Minibinder design against a UspA domain-containing protein

Target, a UspA domain-containing protein: MFQHILIPTDGSELSRKAVAGALDFAKTLGARLTAYTCLEEYPYTPFSEIVVETPQAFKERVEAQAHVVLKDVEDAAVSAGIRCDTDMSCFAVPYMGIIDAAERHGCDVIFMASHGRRGLAGLLLGSETQKVLTHTEIPVIVYR

Starting minibinder: MIRRLELVVYKPVPPDEVEKKVEEFKELMEEAGRKPNAWVLVSLKHRLTKDGRLIIDFEFERED

Co-folded model of the target and the binder:
């Protein structure tokens, strides 16, 4: 139990705190990580008359960004002596990509950040964290 | 000394299994904390949500 942690990350300051917490947890439990980034979909929208990027150029850019973000997590894991795999995939709704990645890698826990605090009686969560909590049977650690 | 606050949210748990699940988690964290320089469990509380999910709120710390 708690041997393979999925840690979603987007390179934000909040997700970096969650990554640091996940590494401490993995070291304590002797667990390994999969770091996951959800890629944006190409913005095929009828409300825009301006095409800023081709679908191919967009894909290359978001994948390059994901590689940088995931490399940072890999480097931190190596420094901590923690085995870390990486993954990325494209989903319109990030919480579905997070759950899909956890299932595909056989993760037994998902480690996510919180946006706020309400003490023990309540918890204020970011929208993606709340969606993950309500759509999976995999236990979720919310890092404060 | 470093302190951290964590919250674990489980899938819906039948009311008659809540104490068992909480004890299982507590035993896991206590076993992990027996190693030298390990993070040690220092508090644990639990509650159920309206839809039956088990929330375990816990803290662990490590001596520097």
């Amino acid at each position: 139990m708690f041997q393979h942690i999925l840690i979603p990350t987007d390179g934000s300051e909040l997700s970096r705190k969650a990554v640091a917490g996940a590494l401490d947890f993995a070291k304590t439990l002797g667990a390994r990580l999969t770091a996951y980034t959800c890629l944006e979909e190409y913005p095929y929208t009828p409300f825009s008359e301006i095409v800023v990027e081709t679908p191919q150029a967009f894909k290359e850019r978001v994948e390059a960004q994901a590689h940088v973000v995931l490399k940072d997590v890999e480097d931190a894991a190596v420094s901590a002596g923690i085995r870390c795999d990486t993954d990325m995939s494209c989903f319109a709704v990030p919480y579905m990509g997070i759950i899909d990645a956890a299932e595909r890698h056989g993760c037994d826990v998902i480690f996510m950040a919180s946006h706020g605090r309400r003490g023990l009686a309540g918890l204020l969560l970011g929208s993606e964290t709340q969606k993950v909590l309500t759509h999976t049977e995999i236990p979720v650690i919310v890092y404060r | 000394m470093i302190r951290r606050l964590e919250l674990v949210v489980y899938k819906p748990v039948p009311p008659d299994e809540v104490e068992k699940k909480v004890e299982e988690f507590k035993e896991l964290m206590e076993e992990a904390g027996r190693k030298p320089n390990a993070w040690v469990l220092v508090s644990l509380k639990h509650r159920l949500t309206k839809d039956g999910r088990l929330i375990i709120d816990f803290e662990f710390e490590r001596e520097d």

All structures and binding outcomes here are predictions, with no measurements behind them.

The first candidate is R47Q+R53Y+F58N. Binder R47 grazes target A121, binder R53 hydrogen-bonds to the backbone of target L133, and binder F58 has no steady partner. Taken together, the swaps appear to disfavor predicted binding relative to the parent, the best design so far. No reliable pose emerges; losing the hydrogen bond may contribute.

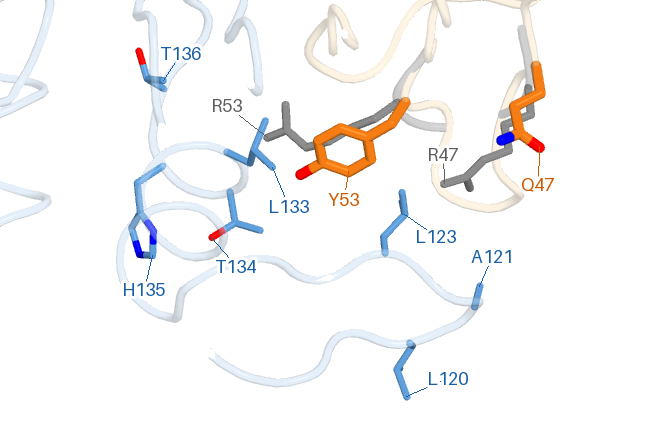
R53Y and R47Q near target A121 and L133, with old side chains gray, new ones orange and target residues blue. Throughout, dashed lines are the polar contacts of just the one model drawn; the text follows the consensus of the predictions, so the two can differ.

E6Q+Y10L+K11E changes residues resting on target I141 and Y143, F2 and P139, and E137, respectively. The set seems to hurt predicted binding badly. The binder's placement becomes uncertain, and no single swap can be blamed.

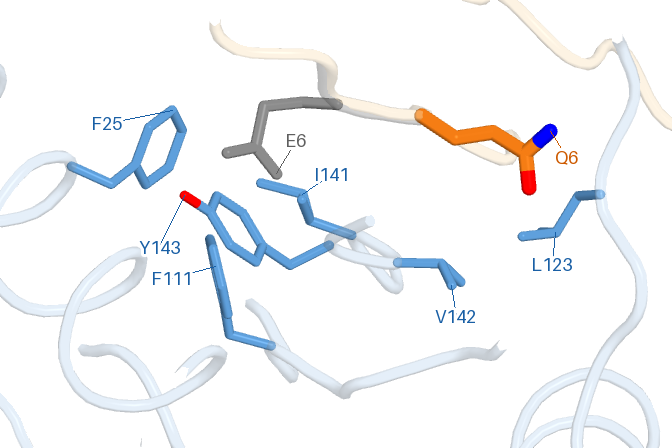
E6Q near target I141 and Y143.

E6R alone replaces the glutamate lying against target I141 and Y143. Carrying it, the binder is predicted to be severely impaired relative to the parent. Its pose is unresolved, but a longer, positive side chain may fit poorly with the strand aligned this way.

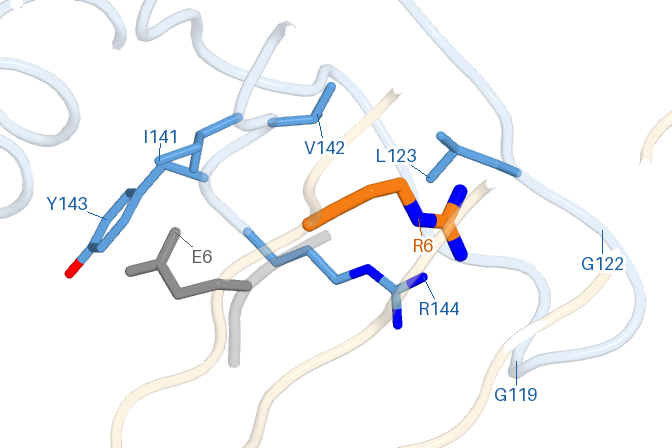
E6R overlaid on the parent's pose, near target I141, V142 and Y143.

Y10R replaces the ring that sits on target F2 and P139. This variant shows a large loss in computed affinity. No dependable pose is found, and a flexible, charged side chain is probably a poor match for those nonpolar residues.

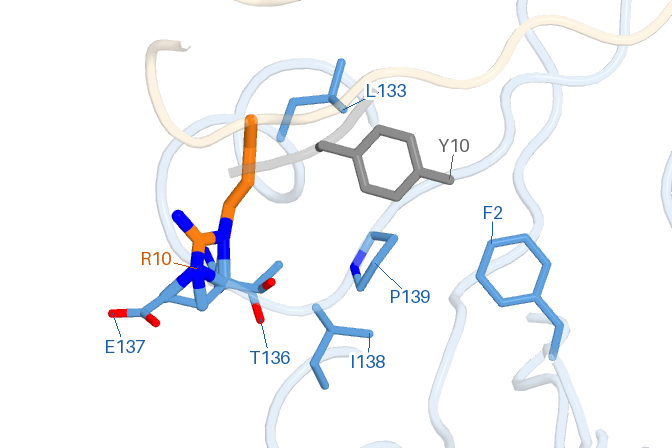
Y10R near target F2 and P139.

R4M changes an arginine that forms a salt bridge with target D24 and a hydrogen bond to target Y143. Here predicted binding worsens. The complex is poorly defined, plausibly because methionine keeps much of arginine's reach without its charge or hydrogen-bond donors.

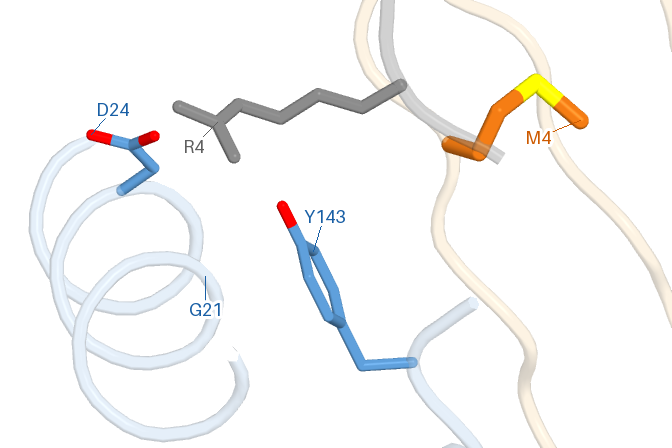
R4M overlaid on the parent's pose, near target D24 and Y143.

In L5Y+F25L+F58R, binder L5 starts against target R144 and binder F25 against target F2, while binder F58 lacks a regular contact. As a group, the swaps appear to disfavor modelled binding strongly. Without a trustworthy pose, the cause remains open.

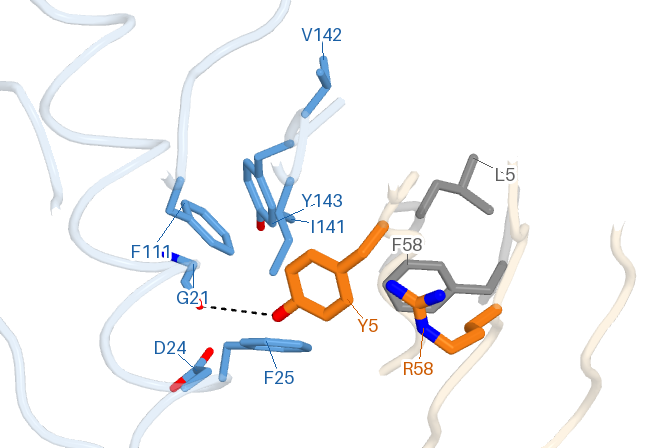
L5Y and F58R near target F25, F111 and Y143.

V8R+Y10N+K11I alters a valine that brushes target F2, V140 and I141, the tyrosine on target F2 and P139, and the lysine on target E137. The combination seems to hurt predicted binding. No clear pose results; polar replacements at binder positions 8 and 10 may suit this largely nonpolar surface poorly.

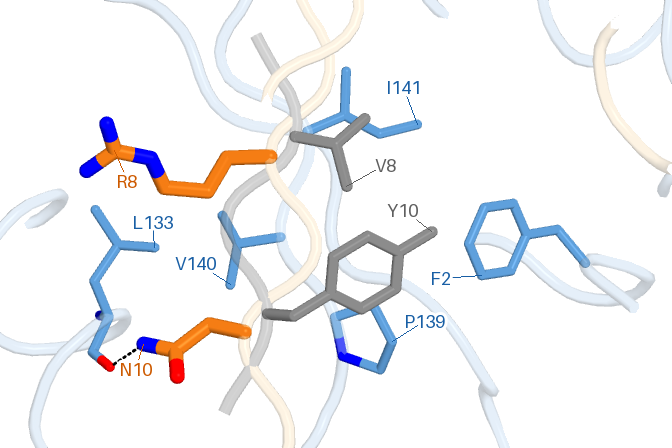
V8R and Y10N near target F2, P139 and I141.

V8F+A32N+R53Y changes the same valine, an alanine just touching target T28 and L29, and the arginine bonded to the target L133 backbone. With these swaps, the binder is expected to bind less well than the parent, still the starting design. Its placement is unsettled. R53Y also appears in the first candidate, but neither case isolates it.

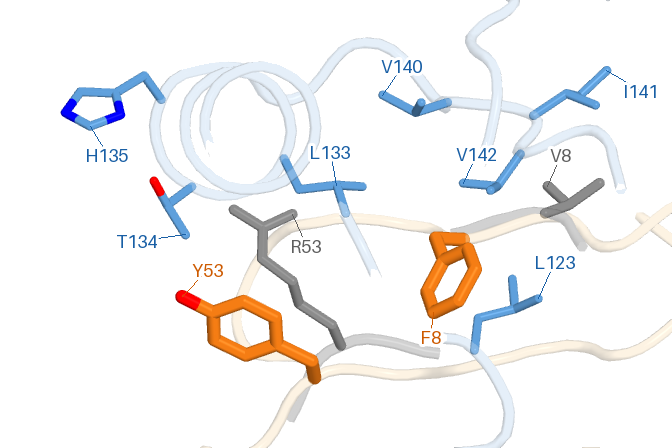
V8F and R53Y near target L133, V140 and I141.

L5F+E6R+Y10P replaces residues lying on target R144, I141 and Y143, and F2 and P139, respectively. The variant gains predicted affinity and becomes the parent. Binder F5 now nestles against target F111, I141 and Y143, and binder P10 against target T136, E137 and I138. Binder R6 takes over from L7 the backbone hydrogen bond to target V142. Binder R3 and F60 gain contacts with target D24 and T28, respectively.

The first strand seems to have slipped by one residue, giving phenylalanine the hydrophobic site that binder E6 occupied. That could explain why E6R is tolerated here despite its predicted cost alone, although credit cannot be divided among the swaps.

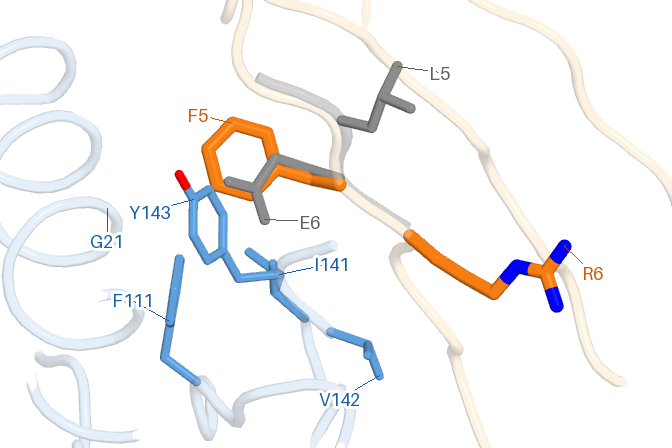
L5F and E6R, with the binders overlaid, near target F111, I141, V142 and Y143.

R3A+F5R+W39M changes the arginine now bonded to target D24 and Y143, the ring on target F111, I141 and Y143, and a tryptophan against target D24. Modelled binding worsens. No convincing pose remains, as might follow from removing a salt bridge while putting charge into a hydrophobic site.

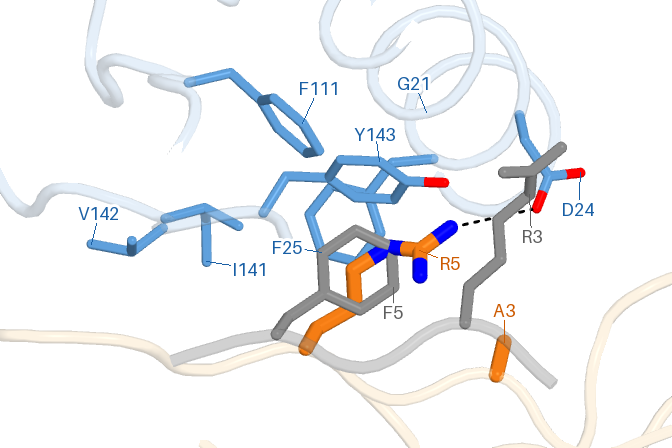
F5R and R3A near target D24, F111 and Y143.

L7K+P10T+L28F replaces the leucine on target F2 and I141, the proline on target T136 through I138, and the leucine on target M1. Taken as a set, these appear to disfavor predicted binding sharply. The pose is uncertain, though lysine beside nonpolar residues and a loop without proline's rigidity are both plausible costs.

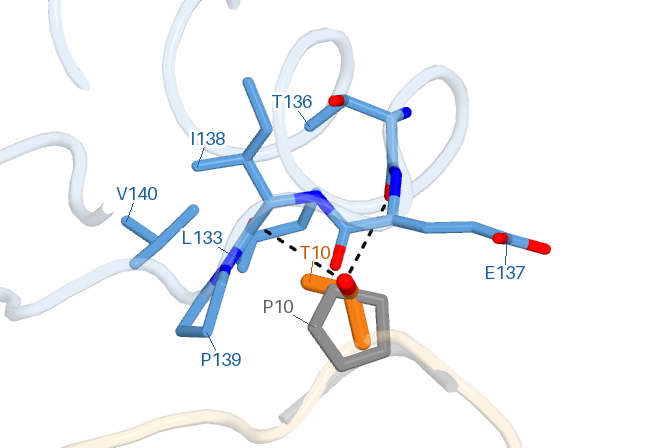
P10T near target T136, E137 and I138.

In P14E+M29F+A32V, binder P14 has no lasting contact, binder M29 touches target F2 and L29, and binder A32 touches target T28. The set seems to help predicted binding and is carried forward. Binder F29 lies on target F25 and I141, and binder V32 on target F25, T28 and L29, suggesting that larger nonpolar side chains cover this patch better. Binder E14 finds no steady partner. Binder P10 adds target P139, while binder L7, F58 and F60 lose target I141, F25 and T28, respectively.

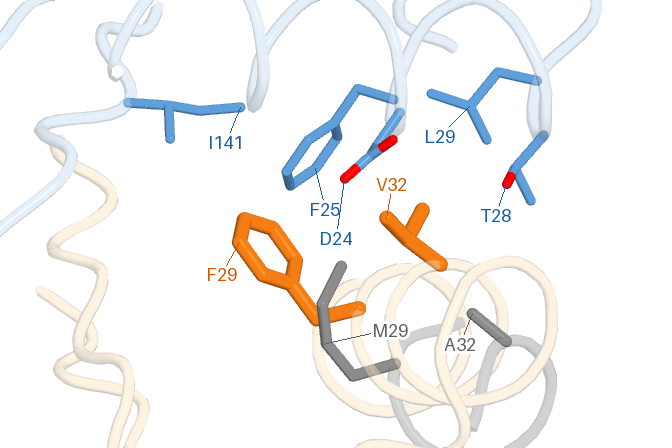
A32V and M29F, with the binders overlaid, near target F25, T28, L29 and I141.

P36N changes a loop proline that only skims target T28. Carrying it, the binder is greatly improved in predicted binding and becomes the parent. Binder N36 rests against target D24 and hydrogen-bonds to that residue's backbone and to target T28. The amide probably secures the loop to the target helix by supplying donors that proline lacks. Nearby, binder L28 gains target F25, and binder V32 trades target L29 for D24.

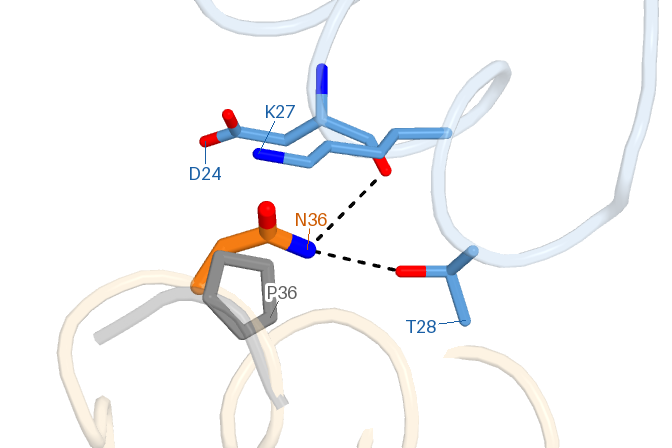
P36N near target D24, K27 and T28.

N37G alters the next loop residue, which has no consistent target contact. The variant shows essentially no change in computed affinity and is not kept. Glycine also finds no partner, so this side chain probably matters little to the interface.

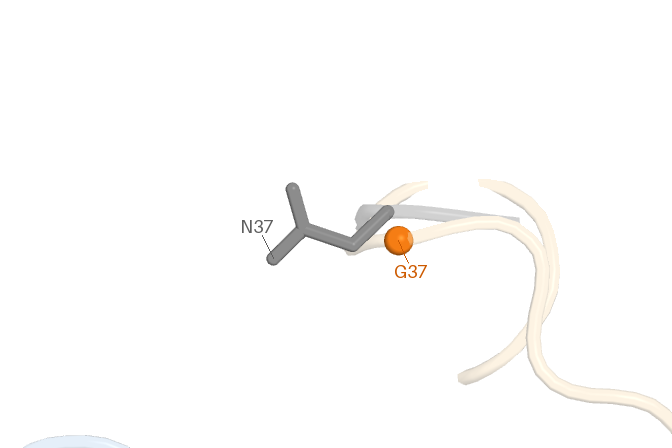
N37G, with no target residue close enough to draw.

R53K replaces an arginine that by now only grazes target L133 and T134. Predicted binding roughly holds, and the parent stays. Lysine brushes target L133, and binder R3 gains a hydrogen bond to target Y143. Keeping the charge at a marginal contact likely disturbs little.

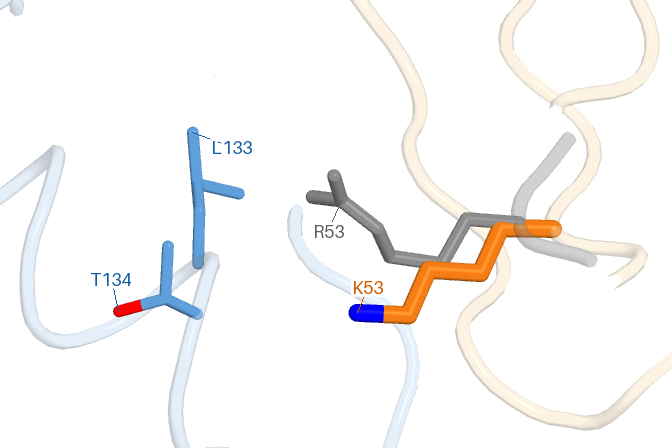
R53K near target L133 and T134.

R6Y+L28I+N36Y changes the arginine backbone-paired with target V142, the leucine on target F25 and L29, and the asparagine bonded to target D24 and T28. Together, the swaps appear to disfavor predicted binding heavily and are dropped. Binder Y6 keeps the pairing, touches target L123 and R144, and hydrogen-bonds to the latter, while binder R3 bonds to target Y143. However, binder I28 retains only target L29, binder Y36 merely leans on target K27, and binder R4 approaches the like-charged target R144. The lost asparagine bonds, reduced packing and repulsion probably outweigh the added contacts.

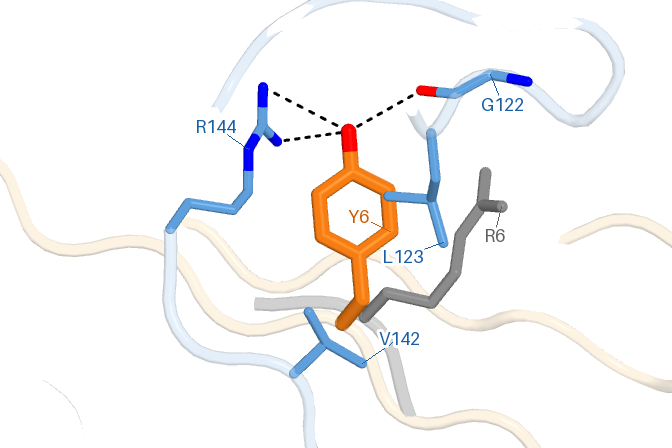
R6Y near target L123, V142 and R144.

The best design carries L5F+E6R+Y10P+P14E+M29F+A32V+P36N and is predicted to bind far better than the start: MIRRFRLVVPKPVEPDEVEKKVEEFKELFEEVGRKNNAWVLVSLKHRLTKDGRLIIDFEFERED

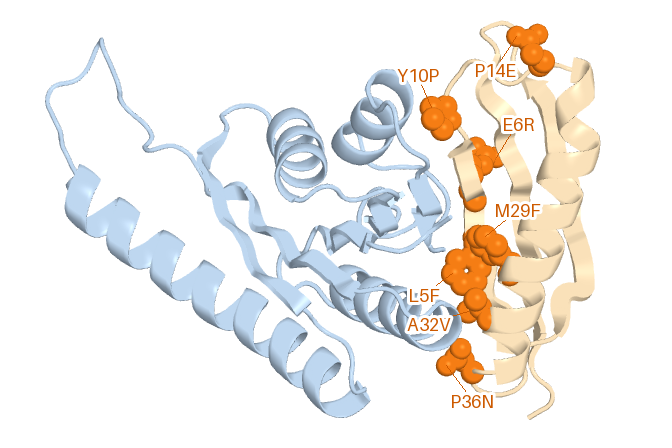
The whole final complex, with the target pale blue, the binder pale orange and side chains that differ from the start as orange spheres.

The predictions favor a binder strand that pairs with the target's, with binder R4, R6 and V8 bonding through their backbones to target R144, V142 and V140. In this alignment, they favor a positive side chain at binder position 3 for target D24, an aromatic ring at binder position 5 for target F25, F111, I141 and Y143, and proline at binder position 10 against target E137 through P139.

On the binder helix, they favor nonpolar side chains: binder F25 meets target F2, while binder L28, F29 and V32 gather around target F25. The clearest single-swap gain in predicted binding comes from asparagine at binder position 36, which hydrogen-bonds to target D24 and T28. Binder positions 37 and 53 tolerate the single swaps tried.

The predictions argue against removing the salt bridge to target D24 and, on the weaker evidence of combined swaps, against charge at binder positions 5 and 7 or a bulky ring at 36. Preferences along the strand appear to depend on its alignment, so a swap needs judging afresh when the pairing shifts.